Designing a minibinder against a DUF5082 domain-containing protein

An arginine flanked by lysines stands out on a helix near the N-terminus of the target, a DUF5082 domain-containing protein from Bacillaceae. A helical minibinder of 86 residues was modelled against this surface and altered in successive rounds, each starting from the best design so far, called the baseline. Every structure and binding outcome described here was computed rather than measured.

Target sequence: MAKTSREQLYTITKGIKRKYMNLAKKGDINARKKKTELYKIIASKLGLTSERTLWSGSHAEYLESWFLSFQADIEEALRNSTITPSESTLTEEEATNYKEIIRALEKRVKELTIENNELRSLTIDRFERIK

Starting binder: SEEEEKRLDKLYDELMDAFASMALTGDSAKFLKNARAIIARMLAAAESEEDKQIILDMRDAVMKYLTDPGFNDDQFQDEMTRLMLQ

Computed backbone of the complex, before any changes:
Amino acid sequence: MAKTSREQLYTITKGIKRKYMNLAKKGDINARKKKTELYKIIASKLGLTSERTLWSGSHAEYLESWFLSFQADIEEALRNSTITPSESTLTEEEATNYKEIIRALEKRVKELTIENNELRSLTIDRFERIK
Amino acid sequence: SEEEEKRLDKLYDELMDAFASMALTGDSAKFLKNARAIIARMLAAAESEEDKQIILDMRDAVMKYLTDPGFNDDQFQDEMTRLMLQ
């Protein structure tokens, strides 16, 4: 499978996105990778000694566009996953977010319990009318 | 050939998308079924013995991922990337 350097880059950036999108879908805030961190990972997988050419070289425009798309997709995935807490250790801000999620879920459980009791009452009343 | 490489690249992406779904959901039976079909298509598309050996190594990595609890998601993904860039 001989590949040009650009084709190798496509393979690598797709693989990185798959990994961190799965973390984001699980609610793991460590999916938020800095651009510098991602470029170091990319350079390592390309066998480069330094990521410096990725900033200004022939791939810079592709990688800039890729990073903006990556960042947007990660943030959307994290927003959609607020109901499924991550296993990672929590900061104070993260703990506050989970407390809000738990509070919202408890409210929804109370609402469903009330609806269930009302539906059970209606079912009993209909049964009595059939007589 | 250029058409062969495009076809193998597409099948590789399908395999790694199936892996991403397995890593997220844990549905190993679905992954095994999809991976076997994709690997069979890759072997049929490969023209060189070098490419066929790489695809067989990918098959071995899939089976190791499914059977060895010590072979985790990151290790599997790194091995598949190494094989693809070979």

That arginine is target Arg18. In the starting model, the binder's first helix met it with Asp13, Met16, Asp17 and Ala20, while the fourth helix lay along the target from Gln8 to Lys19 and reached Lys45. Several binder side chains, some from the third helix, gathered around target Met1.

Round 1 made the substitution T81I in the binder's fourth helix, where the threonine only grazed target Ile12. The model indicated improved binding, and the variant became the baseline. Isoleucine made equally little contact with Ile12, although binder Tyr12 now rested on target Thr11 and binder Gln77 on target Gly15. A more hydrophobic side chain may have helped the helices settle, but its own contacts did not explain the gain.

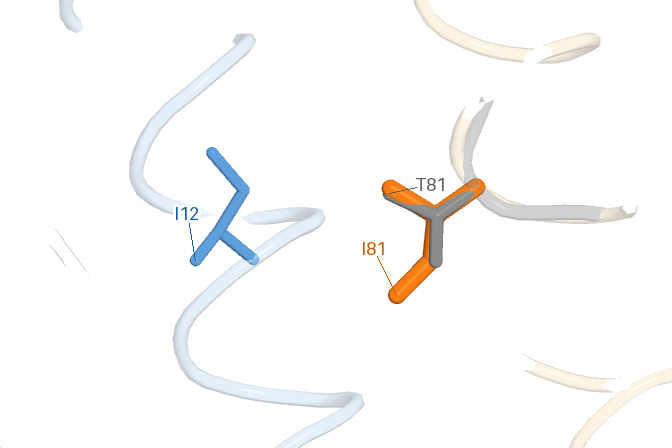
T81I near target Ile12, with the old binder laid onto the new pose, the old side chain gray, the new one orange and the target residue blue. Only one of the repeated predictions is pictured each time, with dashes for its possible hydrogen bonds; the description keeps to bonds found in a majority of the models.

Round 2 introduced L85A, replacing a leucine that lay against target Gln8, Thr11 and Ile12. The target was predicted to be bound far worse than by the baseline, so leucine stayed. The variant could not be placed reliably on the target. Alanine's methyl group was probably too small to cover the patch that leucine had occupied.

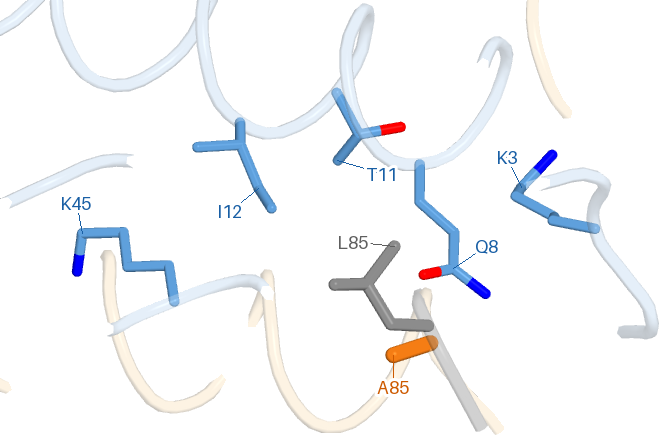
L85A laid onto the earlier pose, with target Lys3, Gln8, Thr11, Ile12 and Lys45.

Round 3 tested Q77N at a glutamine that touched target Gly15 and hydrogen-bonded to its backbone. The binder was now expected to bind more readily, and the substitution was kept. Asparagine preserved the hydrogen bond in a shifted pose, with binder Ile54 meeting target Met1 and binder Asp74 resting on target Lys19, while binder Ala20 left target Arg18. Glycine leaves the backbone accessible, and reaching it with a shorter amide may have seated the binder better.

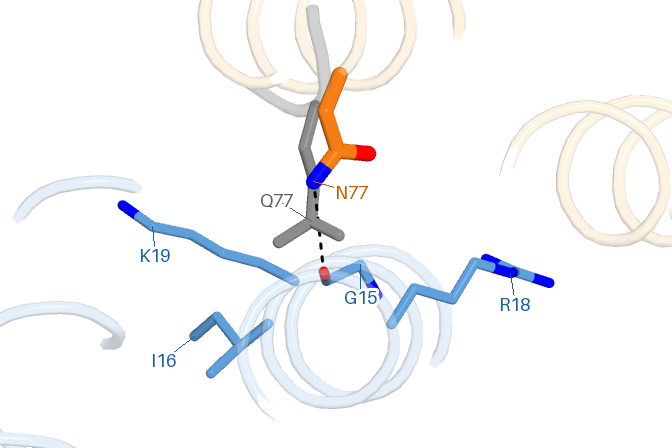
Q77N beside target Gly15, Ile16, Arg18 and Lys19.

Round 4 placed D51S in the binder's third helix, where the aspartate brushed target Met1. The calculation showed impaired binding, and the baseline stood. Serine made the same marginal contact, so the interface offered no clear explanation.

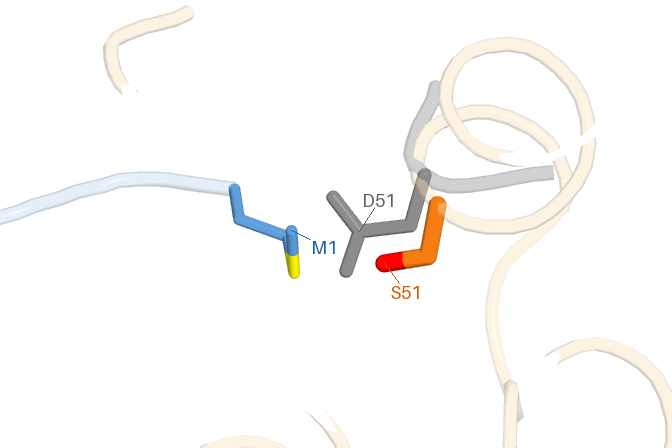
D51S near target Met1.

Round 5 made L24I at a first-helix leucine lying against target Lys25 and Lys26. Afterward the target was predicted to be held less well, and the substitution was dropped. Isoleucine still touched these lysines and also reached target Asn22, but the binder moved and the backbone of its Ala20 lost a hydrogen bond to that asparagine. Isoleucine branches close to the backbone, which may have crowded this end of the interface.

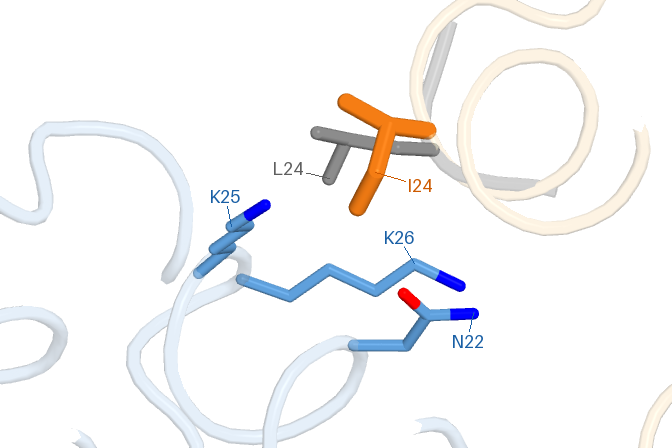
L24I with target Asn22, Lys25 and Lys26, the old binder laid onto the new pose.

Round 6 combined E5A, A20D and L24Q. Binder Glu5 had scarcely reached target Ala2, the backbone of binder Ala20 had bonded to target Asn22, and binder Leu24 had leaned on target Lys25 and Lys26. The modelled binder now engaged the target more readily, and all three substitutions were carried forward.

In the adjusted pose, binder Asp20 packed against target Arg18, formed a salt bridge with it and hydrogen-bonded to target Asn22. Binder Gln24 bonded to that asparagine's backbone and touched target Lys25, while binder Ala5 made no lasting contact. Binder Phe19 also met the arginine, although binder Asp13 lost its bridge to it and binder Met84 left target Lys3. A carboxylate beside the positive guanidinium group was a plausible benefit, but no substitution was tested separately.

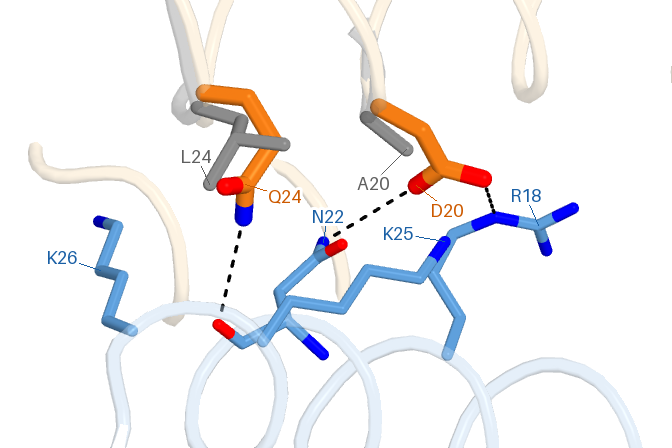
L24Q and A20D with target Arg18, Asn22, Lys25 and Lys26, the old binder laid onto the new pose.

Round 7 paired D74F with M84R. The aspartate had rested on target Lys19, and the methionine on target Met1 and Thr11. The prediction was greatly impaired binding, and neither was kept. Binder Phe74 reached target Lys19, Tyr20 and Leu23, but binder Arg84 brought a positive charge close to target Lys3. The pose changed, breaking that lysine's salt bridge with binder Asp9 and separating binder Leu8 from target Met1. Repulsion may have contributed, though the phenylalanine could also have been responsible.

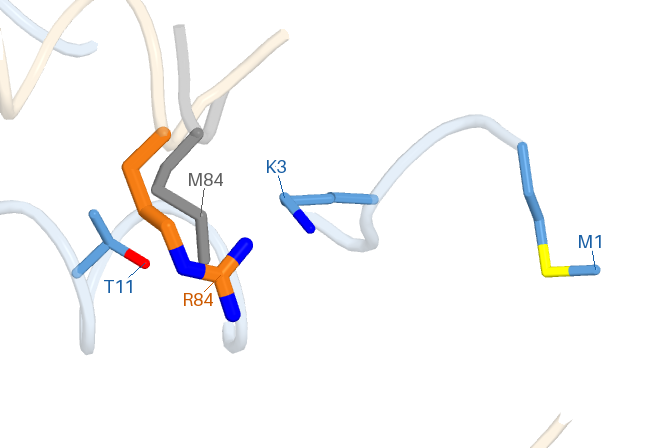
M84R among target Met1, Lys3 and Thr11.

Round 8 introduced D9M and A23V. The aspartate had formed a salt bridge with target Lys3, and the alanine's backbone a hydrogen bond with target Lys26. The target was expected to be bound better than before, and the pair entered the baseline.

Binder Met9 now lay on target Tyr10, and binder Val23 on target Asn22. As the pose shifted, binder Asp13 hydrogen-bonded to the tyrosine and packed against both it and target Lys14. Binder Asp17 lost its bridge to target Arg18, and binder Asp20 and Gln24 their hydrogen bonds to target Asn22. Broader packing apparently outweighed these polar losses, although the share of each substitution remained unknown.

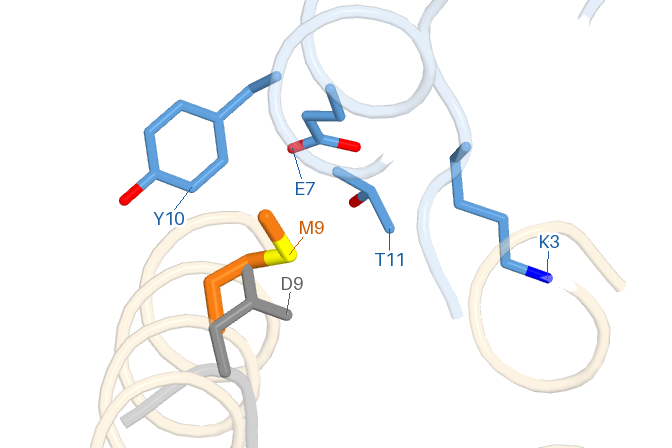
D9M with target Lys3, Glu7, Tyr10 and Thr11.

Round 9 tested M16E at a methionine lying against target Arg18. The model returned severely impaired binding, so methionine was retained. No dependable pose emerged. Glutamate might seem a natural partner for arginine, but arginine also offers a hydrocarbon stem and a flat face for packing. The substitution probably gave up that packing while adding charge to an already acidic stretch of the binder.

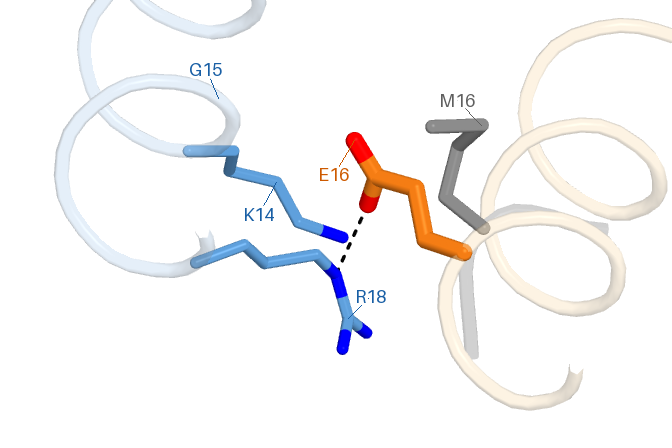
M16E beside target Lys14, Gly15 and Arg18.

Round 10 combined I54M and I81L, at isoleucines touching target Met1 and Gly15, respectively. The target was predicted to be bound much less well, and both were discarded. Binder Met54 had no stable target contact, and binder Leu81 moved to target Thr11 and Lys45. Binder Asp13 and Gln24 also lost packing, suggesting that a change of shape at one or both sites had displaced the first helix despite preserving hydrophobicity.

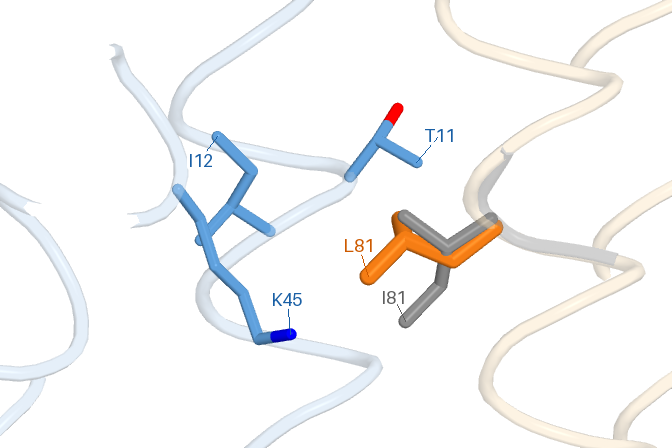
I81L with target Thr11, Ile12 and Lys45, the old binder laid onto the new pose.

Round 11 made F19E, removing a ring that rested on target Arg18. The binder was computed to bind far less readily, and the baseline was unchanged. Glutamate hardly reached the arginine, and binder Val23 and Gln24 lost their packing on target Asn22 and Lys25. Aromatic rings often pair well with arginine, and this one may also have supported the neighbouring contacts.

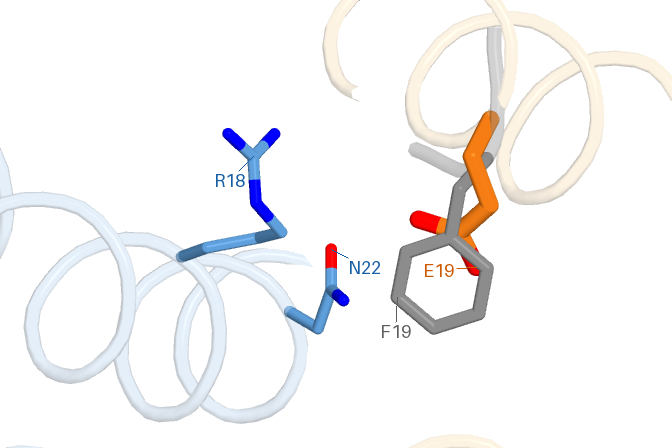
F19E near target Arg18 and Asn22.

Round 12 brought together Q24T, E50Q and D51A. The glutamine had touched target Lys25 and the aspartate by now packed against target Met1, while the glutamate had no regular partner on the target. Modelled binding fell sharply, and the set was rejected. None of the new residues kept a target contact, and binder Leu8 and Ile54 came away from target Met1 as the pose moved. Both ends of the interface seemed to have loosened, although the individual effects could not be separated.

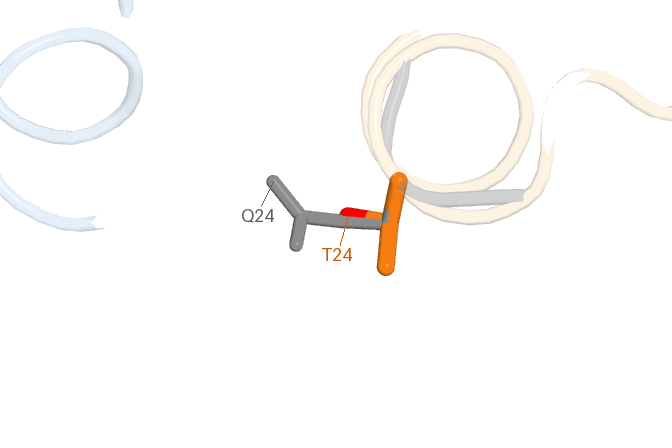
Q24T, with the old binder laid onto the new pose and no target residue near enough to draw.

Round 13 paired D51M with M84S. Both original residues had touched target Met1, and binder Met84 had also covered target Thr11 and bonded through its backbone to target Ala2. The target was expected to be bound far worse, so neither was adopted. Binder Met9, Met51 and Met58 gathered on target Met1 while binder Ile54 left it, and binder Ser84 offered only backbone hydrogen bonds. The new methionine contacts may have been a poor exchange for the original packing.

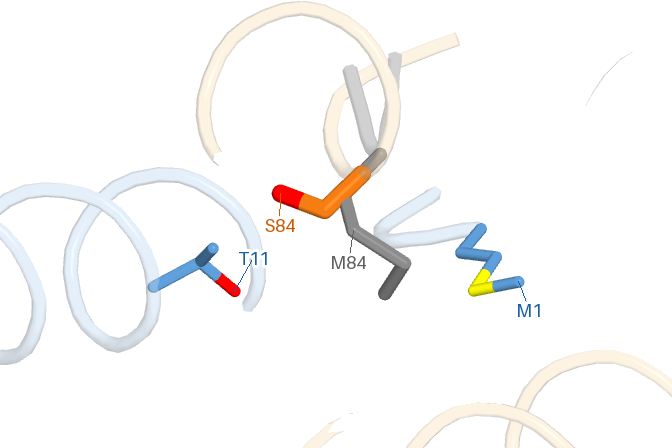
M84S with target Met1 and Thr11, the old binder laid onto the new pose.

Round 14 tested D13R. The aspartate had nestled against target Tyr10 and Lys14, hydrogen-bonding to the first and forming a salt bridge with the second. The binder was predicted to bind much less readily, and aspartate stayed. Arginine found no persistent target contact, probably because the reversed charge turned attraction to the lysine into repulsion.

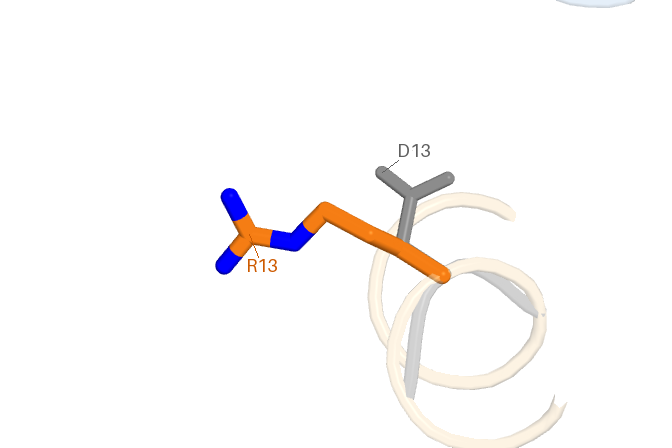
D13R, with the old binder laid onto the new pose and no target residue within drawing range.

Round 15 introduced I54W at an isoleucine adjoining target Met1. The calculation gave strongly impaired binding, and the substitution was set aside. The binder's position became uncertain, so new contacts could not be read. The large indole ring may not have fitted among the side chains surrounding that methionine.

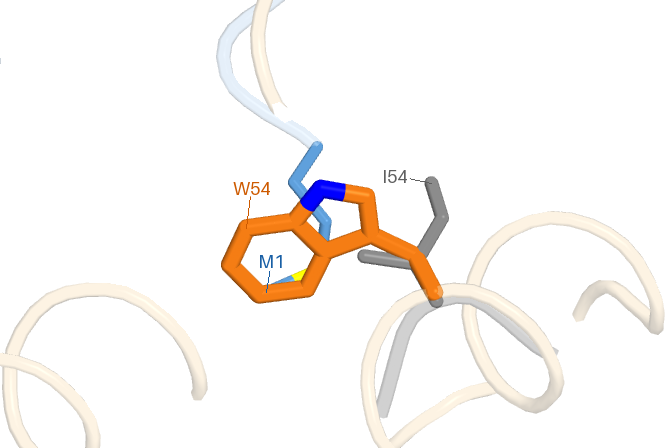
I54W laid onto the earlier pose beside target Met1.

Round 16 combined D13Y, D74Q and I81N. Binder Asp13 had engaged target Tyr10 and Lys14, binder Asp74 had touched target Lys19, and binder Ile81 had covered target Gly15. The target was predicted to be held far more weakly, and the baseline remained. The model settled on no trustworthy arrangement. Removing acids from beside a basic surface and making a hydrophobic contact polar could each have contributed.

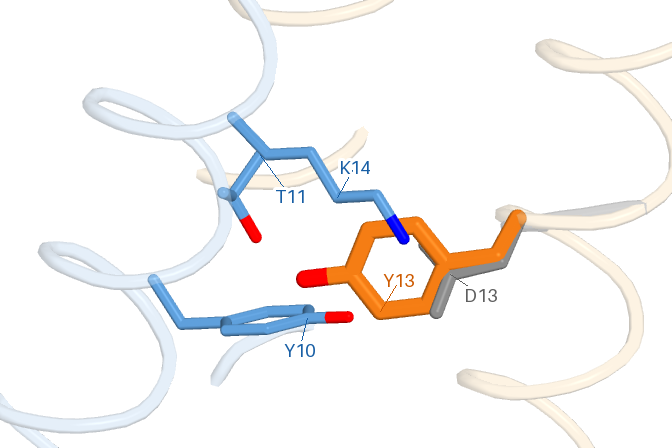
D13Y laid onto the earlier pose, with target Tyr10, Thr11 and Lys14.

Round 17 made Q24W and L85Q, where the glutamine had met target Lys25 and the leucine target Gln8, Thr11 and Ile12. In the model the binder bound far less readily, and the pair was dropped. Binder Trp24 still touched the lysine, but binder Gln85 missed the threonine, and binder Asp13 lost its packing on target Lys14. This was consistent with the preference for leucine seen in round 2, although tryptophan may have shared the cost.

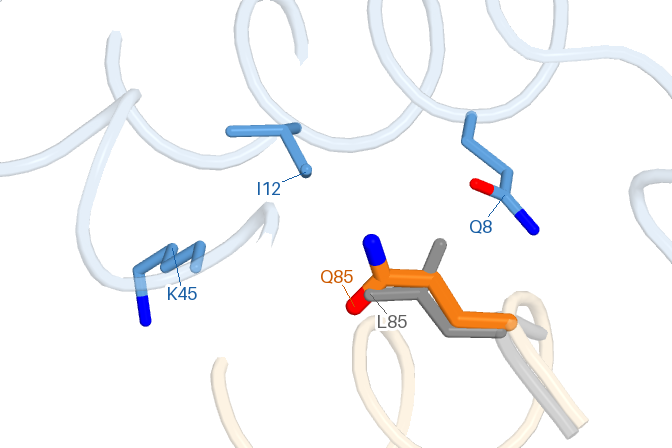
L85Q with target Gln8, Ile12 and Lys45, the old binder laid onto the new pose.

Round 18 placed M42F in the binder's second helix, at a methionine that only skimmed target Met1. Computed binding was greatly impaired, so methionine was kept. Phenylalanine made no consistent target contact, yet the pose changed. Binder Ile54 and Met84 left target Met1, while contacts formed with target Glu7 and Thr11. The rigid ring perhaps acted indirectly, by altering how the binder's own helices fitted together.

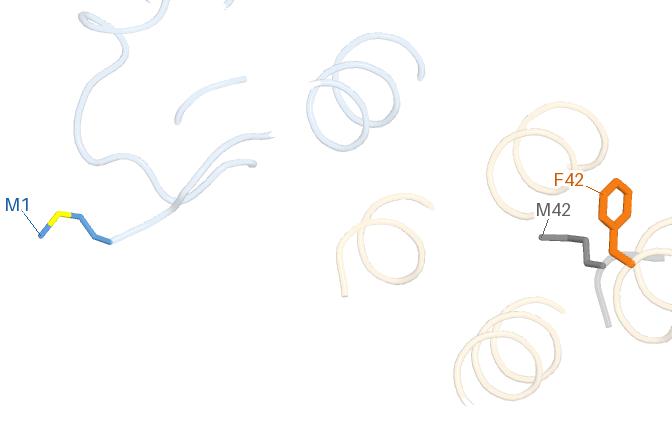
M42F near target Met1.

Round 19 combined L8E, M16E and D20E. The leucine had touched target Met1, and the methionine and aspartate had lain against target Arg18, the aspartate also forming a salt bridge. The target was expected to be bound far worse, and the set was rejected. No credible complex was obtained. M16E alone had been very damaging and could have accounted for this, leaving the effects of the other two unresolved.

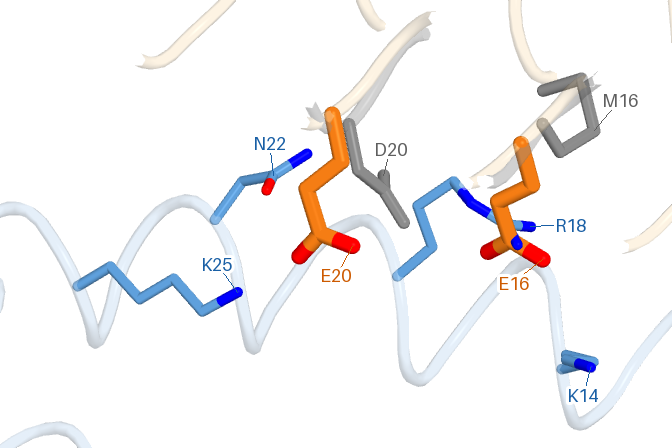
D20E and M16E laid onto the earlier pose, with target Lys14, Arg18, Asn22 and Lys25.

The best design was therefore the baseline established in round 8, carrying E5A, D9M, A20D, A23V, L24Q, Q77N and T81I. It was predicted to bind far better than the starting binder, with a confidently modelled interface.

Final binder: SEEEAKRLMKLYDELMDAFDSMVQTGDSAKFLKNARAIIARMLAAAESEEDKQIILDMRDAVMKYLTDPGFNDDQFNDEMIRLMLQ

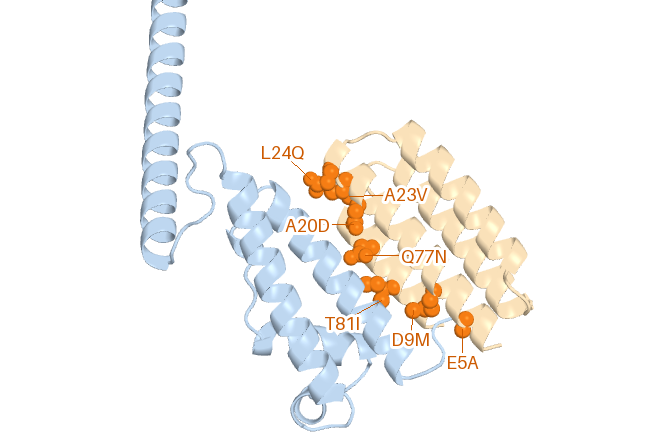
The whole final complex, with the target pale blue, the binder pale orange and side chains that differ from the start shown as orange spheres.

Overall, the predictions favored a binder that met this basic surface with well-placed acids and closely fitted hydrophobic groups. On the binder's first helix, that meant Asp13 facing target Tyr10 and Lys14, and nonpolar Met16 and Phe19 against target Arg18. Binder Asp20 beside that arginine, Met9 on target Tyr10, Val23 on target Asn22 and Gln24 on target Lys25 were favored as parts of combinations. On the fourth helix, the preferred residues were a short amide at 77 for the backbone of target Gly15, isoleucine at 81, and leucine at 85 for target Gln8, Thr11 and Ile12. The best design also kept binder Asp74 and Asp78 near target Lys19 and Lys45, and binder Leu8, Asp51, Ile54 and Met84 around target Met1.

The predictions disfavored glutamate at binder positions 16 and 19, arginine at 13, alanine at 85 and aromatic bulk at 42 or 54, and less strongly serine at 51 and isoleucine at 24. Even beside the target's arginine, they preferred keeping nonpolar packing to exchanging it for negative charge.